# Side-chain replacements in a minibinder against an HxlR-type protein

The target was a protein containing an HxlR-type helix-turn-helix domain.

Target sequence: MSPSIELNKAKQCAGSYVLAINDTMNVVSGKWKLPIIGALFFGKKRFKELERNIPKITPRMLSKELRDLEMNGIVTRTVYDSVPVTVEYELTRSGQSLTKVLDVMVEWGLEHRENIVGKAV

Its binding site comprised helical surfaces from two separate stretches of the chain, together with adjoining loops. The binder was a 94-residue minibinder with three helices.

Starting binder sequence: MTPEEILEELIRRASEMEEQLTRAIEVLKVAKREYPEAREKLQELEEEVERFREVIRRYKRLIEETYAKVRVAGPEEKRRYTEAVMRVLGMIPN

A model of the two together, with the target as the first chain:
Amino acid sequence: MSPSIELNKAKQCAGSYVLAINDTMNVVSGKWKLPIIGALFFGKKRFKELERNIPKITPRMLSKELRDLEMNGIVTRTVYDSVPVTVEYELTRSGQSLTKVLDVMVEWGLEHRENIVGKAV
Amino acid sequence: MTPEEILEELIRRASEMEEQLTRAIEVLKVAKREYPEAREKLQELEEEVERFREVIRRYKRLIEETYAKVRVAGPEEKRRYTEAVMRVLGMIPN
């Protein structure tokens, strides 16, 4: 087993919540990334369908956020040779496993609460 | 799977996600109070998670409304209603 794998496990035990939150925030940070993921939760959608399902998002912001999510491997963009050309967006397997993001946020908050409450006790 | 079973599973999936998002929001609210130096960033994340939950709640309401119609419909209508919501959710093509 690689020494770096063993060292990473030890670091995760010592401060894993902080590192996990930072990694999560780097991927999902912004105003609209999580809502877009939510709009794709059950299946693929075209751009206009995403726009309609995310209250108050503008087309400019939707286009920007979809590009970022695609670059980060969270969303797949597919272009079909139809008339007119059809473009659809779908969560990747990585994007579908977003429950890990929520689990890390909850675990981080519980550890932070314990640190604060423990001092007050 | 029957139309009812499909809709029940979709309700279960939406409810689970909604619960996870609700717990995350509760944690973020506590964190904002306890870490003033990070309050602005935690507020931004809380609002983003709230928007995610709003989208999931809209889907859940739509699925629940469809389920109510399906429960009292004949077999052909059950199929039509279920397929219509699945198209809106992006599970099957238009």

All structures and binding outcomes were computed predictions, and none was measured experimentally. Each candidate was made from, and compared with, the baseline, meaning the best design up to that point.

## Helices 1 and 2 across the target surface

In the Glu48Trp candidate, the predicted interaction with the target was weakened. Glu48, in binder helix 2, had rested against target Lys31, Leu34 and Pro35 and hydrogen-bonded to the backbone of Lys33 and Leu34. The candidate could not be placed reliably, possibly because an indole was too large to sit so near the target backbone.

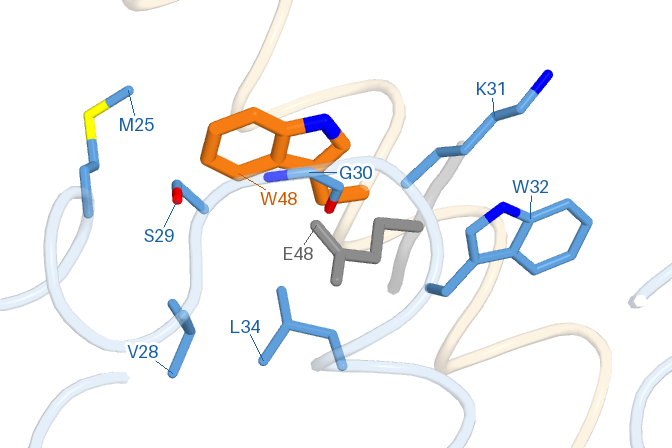
Glu48Trp, with the old side chain in gray, the new one in orange and target residues, including Gly30, Lys31 and Leu34, in blue. Only one of the repeated predictions is pictured each time, with dashes for its possible hydrogen bonds; the text follows the consensus of the predictions, so the two can differ.

Pairing Gln20Trp with Phe52Trp gave a large loss of predicted affinity. Gln20 in helix 1 had only grazed target Thr99 and Asp103, whereas Phe52 in helix 2 had packed against target Leu34 and Gly38. No dependable complex emerged, and either tryptophan may have crowded the interface.

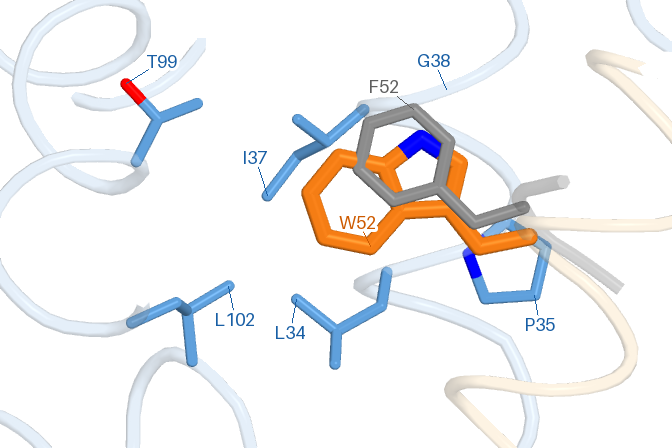
Phe52Trp with target Leu34, Pro35, Ile37, Gly38, Thr99 and Leu102.

With Arg23Glu and Ile63Arg, computed binding went down sharply. Arg23 in helix 1 had lain against target Val106, and Ile63 in helix 2 against target Phe42. The new binding geometry was uncertain. Placing a charge beside the phenyl ring may have been costly, but this could not be separated from the charge reversal at position 23.

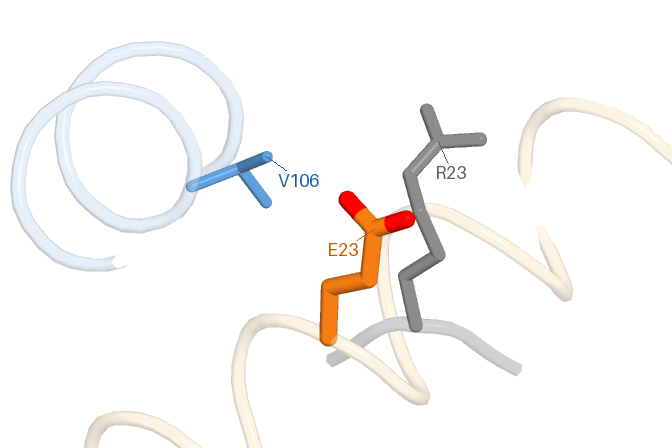
Arg23Glu with target Val106.

The binder bearing Met17Phe was predicted to hold the target less well than the baseline. Met17 in helix 1 had contacted target Phe41 and Thr99. The candidate had no well-defined placement, which suggested that a rigid ring fitted this space less readily than flexible methionine.

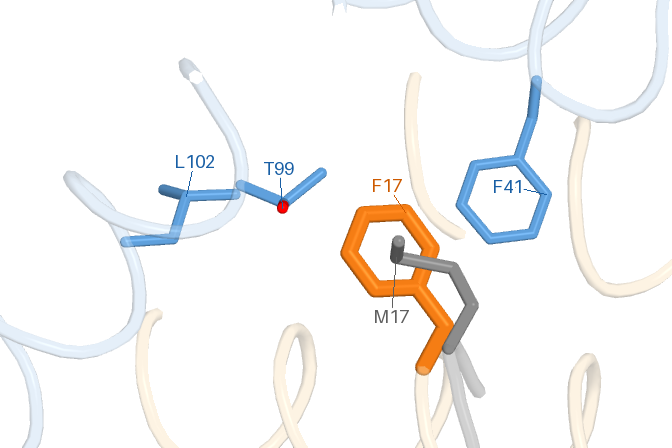
Met17Phe with target Phe41, Thr99 and Leu102.

## The binder's C-terminal loop

Met91Trp weakened the modelled interaction. Met91, in the loop after helix 3, had belonged to a cluster of binder side chains around target Phe42. Tryptophan may have been too bulky for that cluster, although the structure was too uncertain to show this.

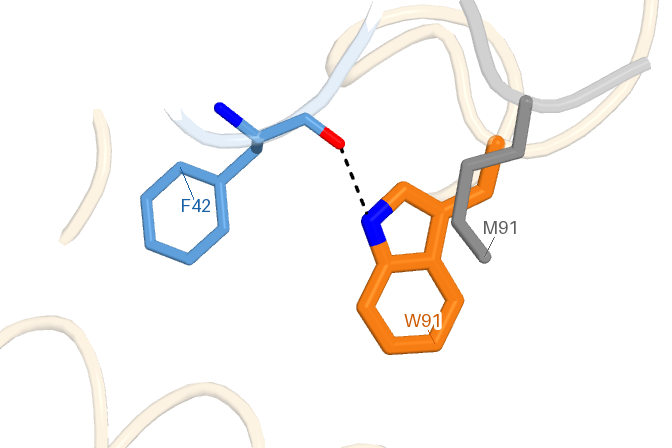
Met91Trp with target Phe42.

The neighbouring replacement Gly90Leu led to a large drop in predicted affinity. Binder Gly90 had formed a main-chain hydrogen bond with the backbone of target Lys44, and no reliable arrangement was found with leucine. Glycine permits backbone angles and close approaches that other residues resist, and this loop pairing may have depended on either.

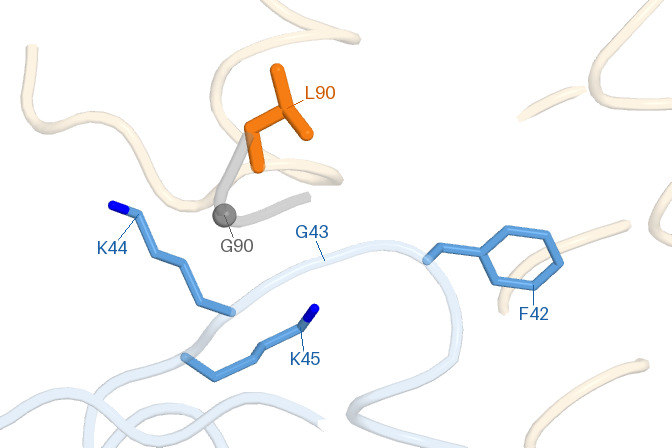
Gly90Leu with target Phe42, Gly43, Lys44 and Lys45.

## The middle of helix 2 and the end of helix 1

With Arg51Leu, predicted binding went up greatly. Arg51 in helix 2 had hydrogen-bonded to the backbone of target Lys31 and packed against Lys31, Trp32 and Pro35. Leucine gave up that bond and settled against target Trp32, Pro35 and Pro55. These rings offer a largely nonpolar surface, which probably suited a compact hydrocarbon better than a long, charged side chain. This candidate became the baseline.

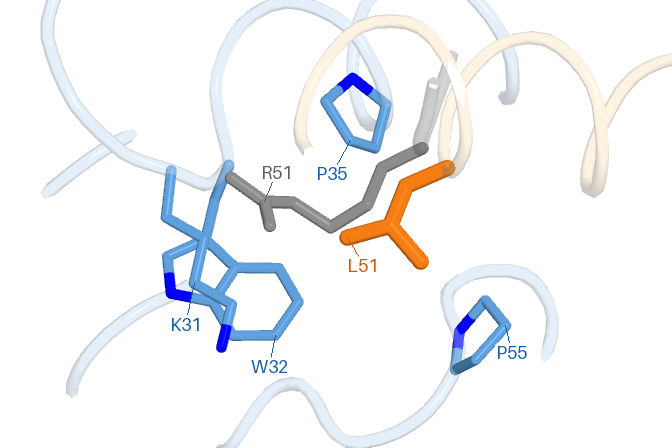
Arg51Leu with target Lys31, Trp32, Pro35 and Pro55.

The binder carrying Glu34Asp was expected to bind about as well as the new baseline. Glu34, at the end of helix 1, had formed a salt bridge with target Arg113. The shorter aspartate kept no consistent contact, while binder Gln20 gained a hydrogen bond to the backbone of target Thr99. The salt bridge was perhaps worth little, or its loss was offset. The replacement was not retained.

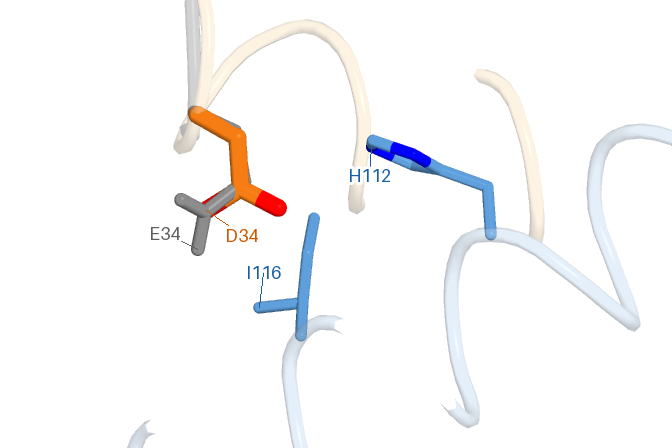
Glu34Asp with target His112 and Ile116, the old binder superposed on the new pose.

In the candidate combining Leu51Glu and Phe52Ile, the predicted interaction was much weakened. Binder Leu51 had covered the target's tryptophan and proline patch, and binder Phe52 had met target Leu34 and Gly38. Neither new residue could be located with confidence. A carboxylate on a nonpolar patch and the loss of a flat ring were both plausible causes.

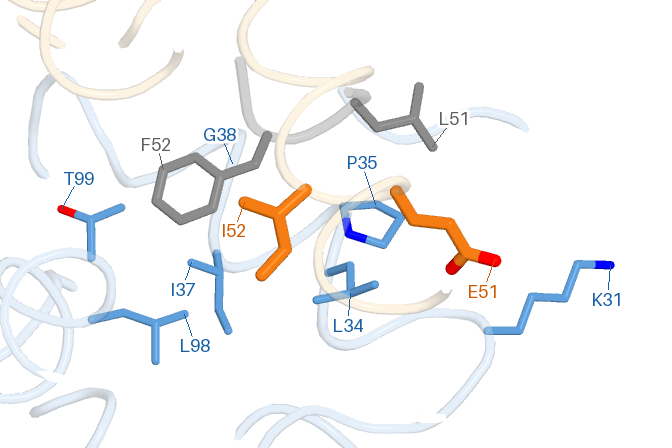
Leu51Glu and Phe52Ile with target residues including Lys31, Leu34, Pro35 and Gly38.

Leu51Phe together with Tyr59Phe produced a large loss of computed affinity. Tyr59 in helix 2 had packed against target Ala39, Phe42 and Asn53, with hydrogen bonds to Lys45, Asn53 and the Ala39 backbone. Phenylalanine lacks the hydroxyl for such bonds, and at position 51 it may have overfilled the space leucine occupied. The complex was poorly defined, and neither effect was isolated.

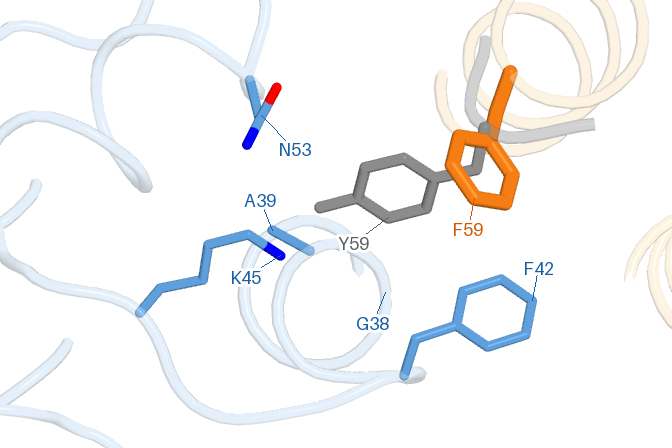
Tyr59Phe superposed on the earlier design's pose, with target Gly38, Ala39, Phe42, Lys45 and Asn53.

With Val49Met and Arg58Phe, both in helix 2, predicted binding stayed about level. Val49 had only brushed target Leu34, whereas methionine packed against both Leu34 and Leu102. Arg58 had rested on target Pro55, whereas phenylalanine merely skimmed target Asn53. A gain and a loss may have cancelled, or both may have been minor. Neither replacement was carried forward.

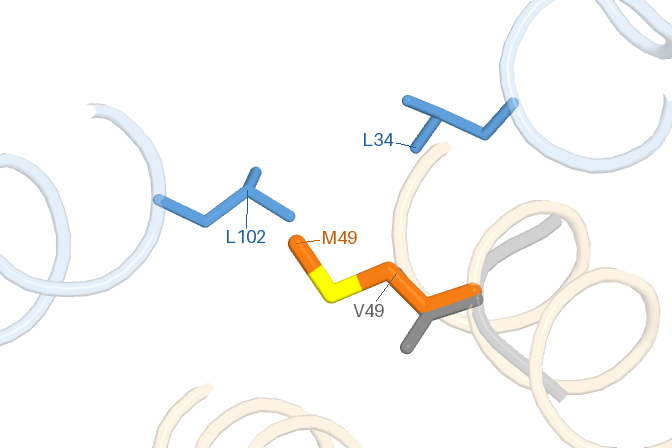
Val49Met with target Leu34 and Leu102.

## The target's Phe42 loop and the interface rim

The binder bearing Gly90Tyr was predicted to bind far less well than the baseline. Glycine's backbone pairing with target Lys44 could no longer be confirmed, because the candidate lacked a reliable docked position. As with leucine, the side chain probably either obstructed the approach or disfavoured the loop's shape.

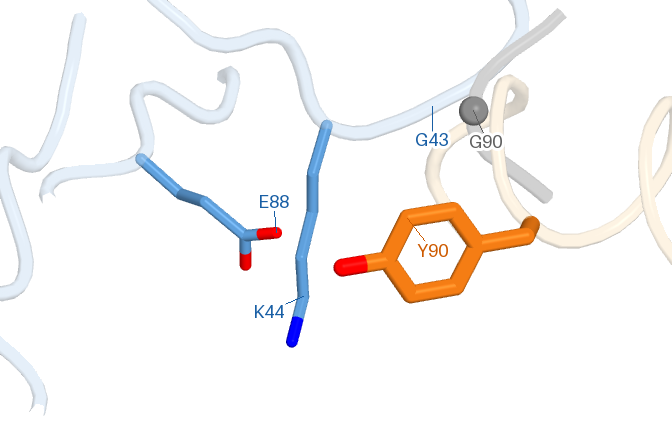
Gly90Tyr superposed on the earlier design's pose, with target Gly43, Lys44 and Glu88.

In the Arg13Tyr candidate, the computed interaction was weakened. Arg13 in helix 1 had lain against target Phe42, whereas tyrosine contacted target Phe41 instead. The new aromatic contact apparently did not make up for reduced coverage of Phe42.

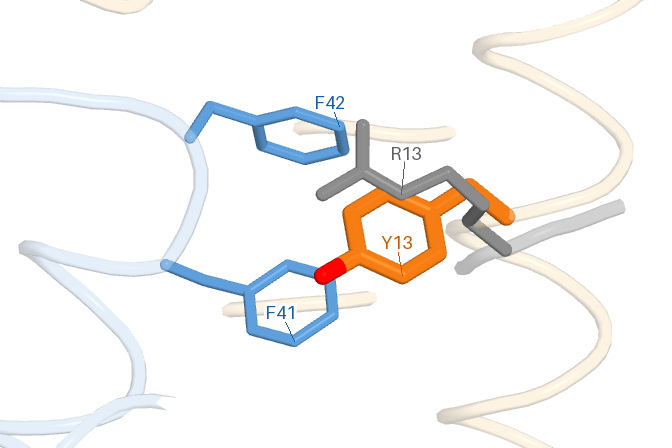
Arg13Tyr with target Phe41 and Phe42.

Leu45Ser resulted in a loss of predicted affinity. In the baseline, Leu45 of helix 2 had made only glancing contact with target Met25 and Leu34, and serine kept just the one with Met25. Such marginal contacts did not readily explain the result, though serine's lower helix propensity may have contributed.

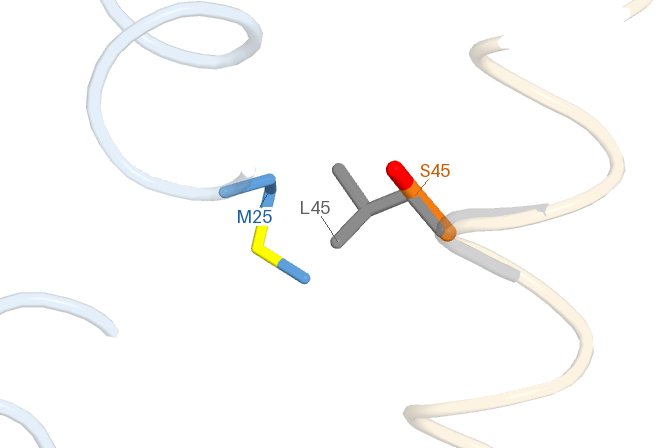
Leu45Ser with target Met25, the old binder superposed on the new pose.

With Val88Glu and Gly90Gln, modelled binding fell steeply. Val88 in helix 3 had scarcely reached target Lys45, while Gly90 had bonded to the backbone of target Lys44. No trustworthy complex was obtained. The outcome matched the other replacements of Gly90, but a contribution from the new glutamate could not be excluded.

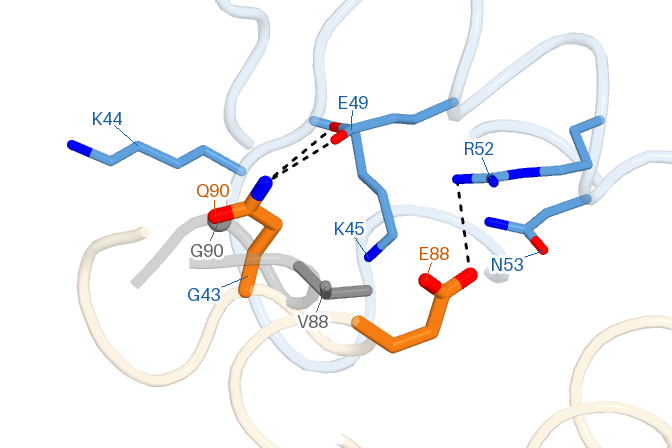
Val88Glu and Gly90Gln with target residues including Gly43, Lys44, Lys45 and Glu49.

## Binder position 59 and the opposite end of the interface

The binder carrying Tyr35Gln and Tyr59Asn was expected to bind less tightly than the baseline. Tyr35, in a binder loop, had lightly touched target Arg113, and glutamine made no lasting contact. Asn59 kept tyrosine's packing against target Phe42 and its hydrogen bond to Asn53, but lost the bonds to Lys45 and the Ala39 backbone. Binder Val55 gained contact with target Ile54. Asparagine may have been too short, although its effect was not tested alone.

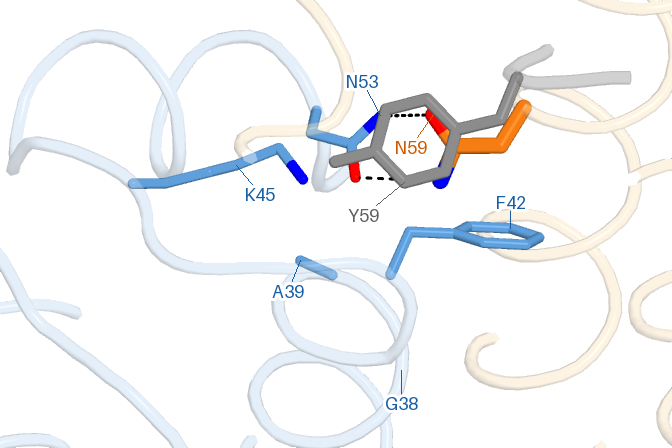
Tyr59Asn with target Gly38, Ala39, Phe42, Lys45 and Asn53.

In the candidate with Glu48Gly and Tyr59Gln, the predicted interaction was strengthened. Gly48 lost glutamate's hydrogen bonds to the target backbone and retained only faint contact with target Lys31, Leu34 and Pro35. Gln59 still packed against target Phe42 and bonded to Lys45, and its backbone partner was now Gly38 instead of Ala39. Binder Glu44 and Val55 gained contacts with target Gly30 and Ile54, respectively.

Smaller side chains may have let helix 2 sit closer, with glutamine reaching polar partners that asparagine had missed. Neither replacement could be credited alone, and both were kept.

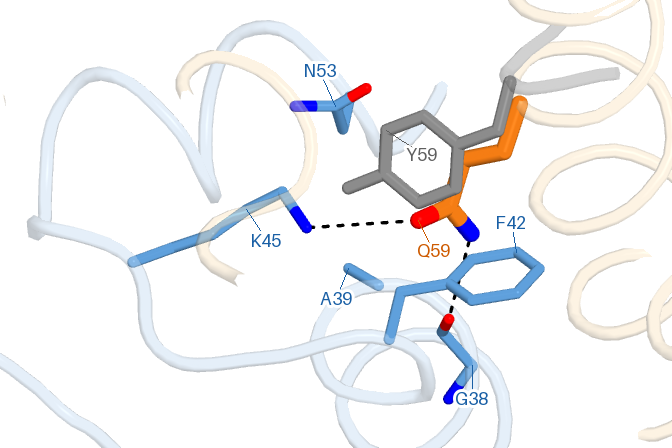
Tyr59Gln with target Gly38, Ala39, Phe42, Lys45 and Asn53.

## The whole interface

The best design overall carried Glu48Gly, Arg51Leu and Tyr59Gln. Its complex was modelled with confidence, and its predicted binding was far better than that of the starting design.

Final binder sequence: MTPEEILEELIRRASEMEEQLTRAIEVLKVAKREYPEAREKLQELEEGVELFREVIRRQKRLIEETYAKVRVAGPEEKRRYTEAVMRVLGMIPN

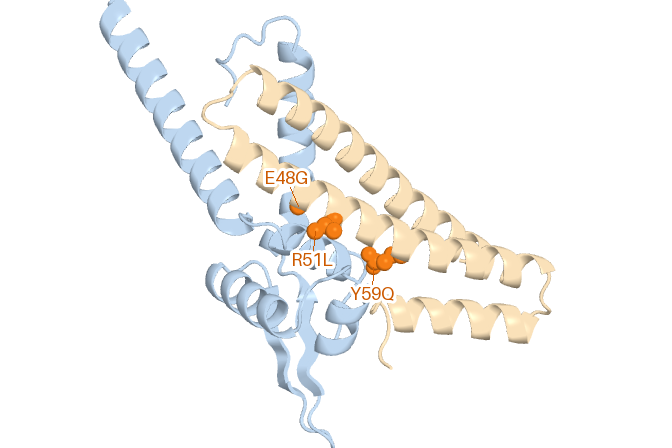
The final complex, with the target in pale blue, the binder in pale orange and the side chains that differ from the start as orange spheres.

The predictions favored a binder that covered two nonpolar regions of the target. Around target Trp32 and Pro35, leucine at binder position 51 gave the only gain traceable to a single replacement, while binder Phe52 and Val55 covered the adjacent helix. Target Phe42 was enclosed by binder Leu10, Arg13, Ala14, Gln59, Ile63, Leu89 and Met91, with binder Met17 and Ile56 against the neighbouring Phe41. Flexible or aliphatic side chains appeared to suit this region, since aromatic replacements at positions 13, 17 and 91 each lowered predicted affinity.

The predictions also favored glycine at binder position 90, where the two backbones paired, and leucine over serine at 45. Glutamine at 59, able to reach target Gly38 and Lys45, was favored in combination with glycine at 48. The clearest features to avoid were bulky side chains at 48 and 90. On the less certain evidence of paired replacements, the predictions also argued against introducing a charge at 51 or 63 and against reshaping Phe52.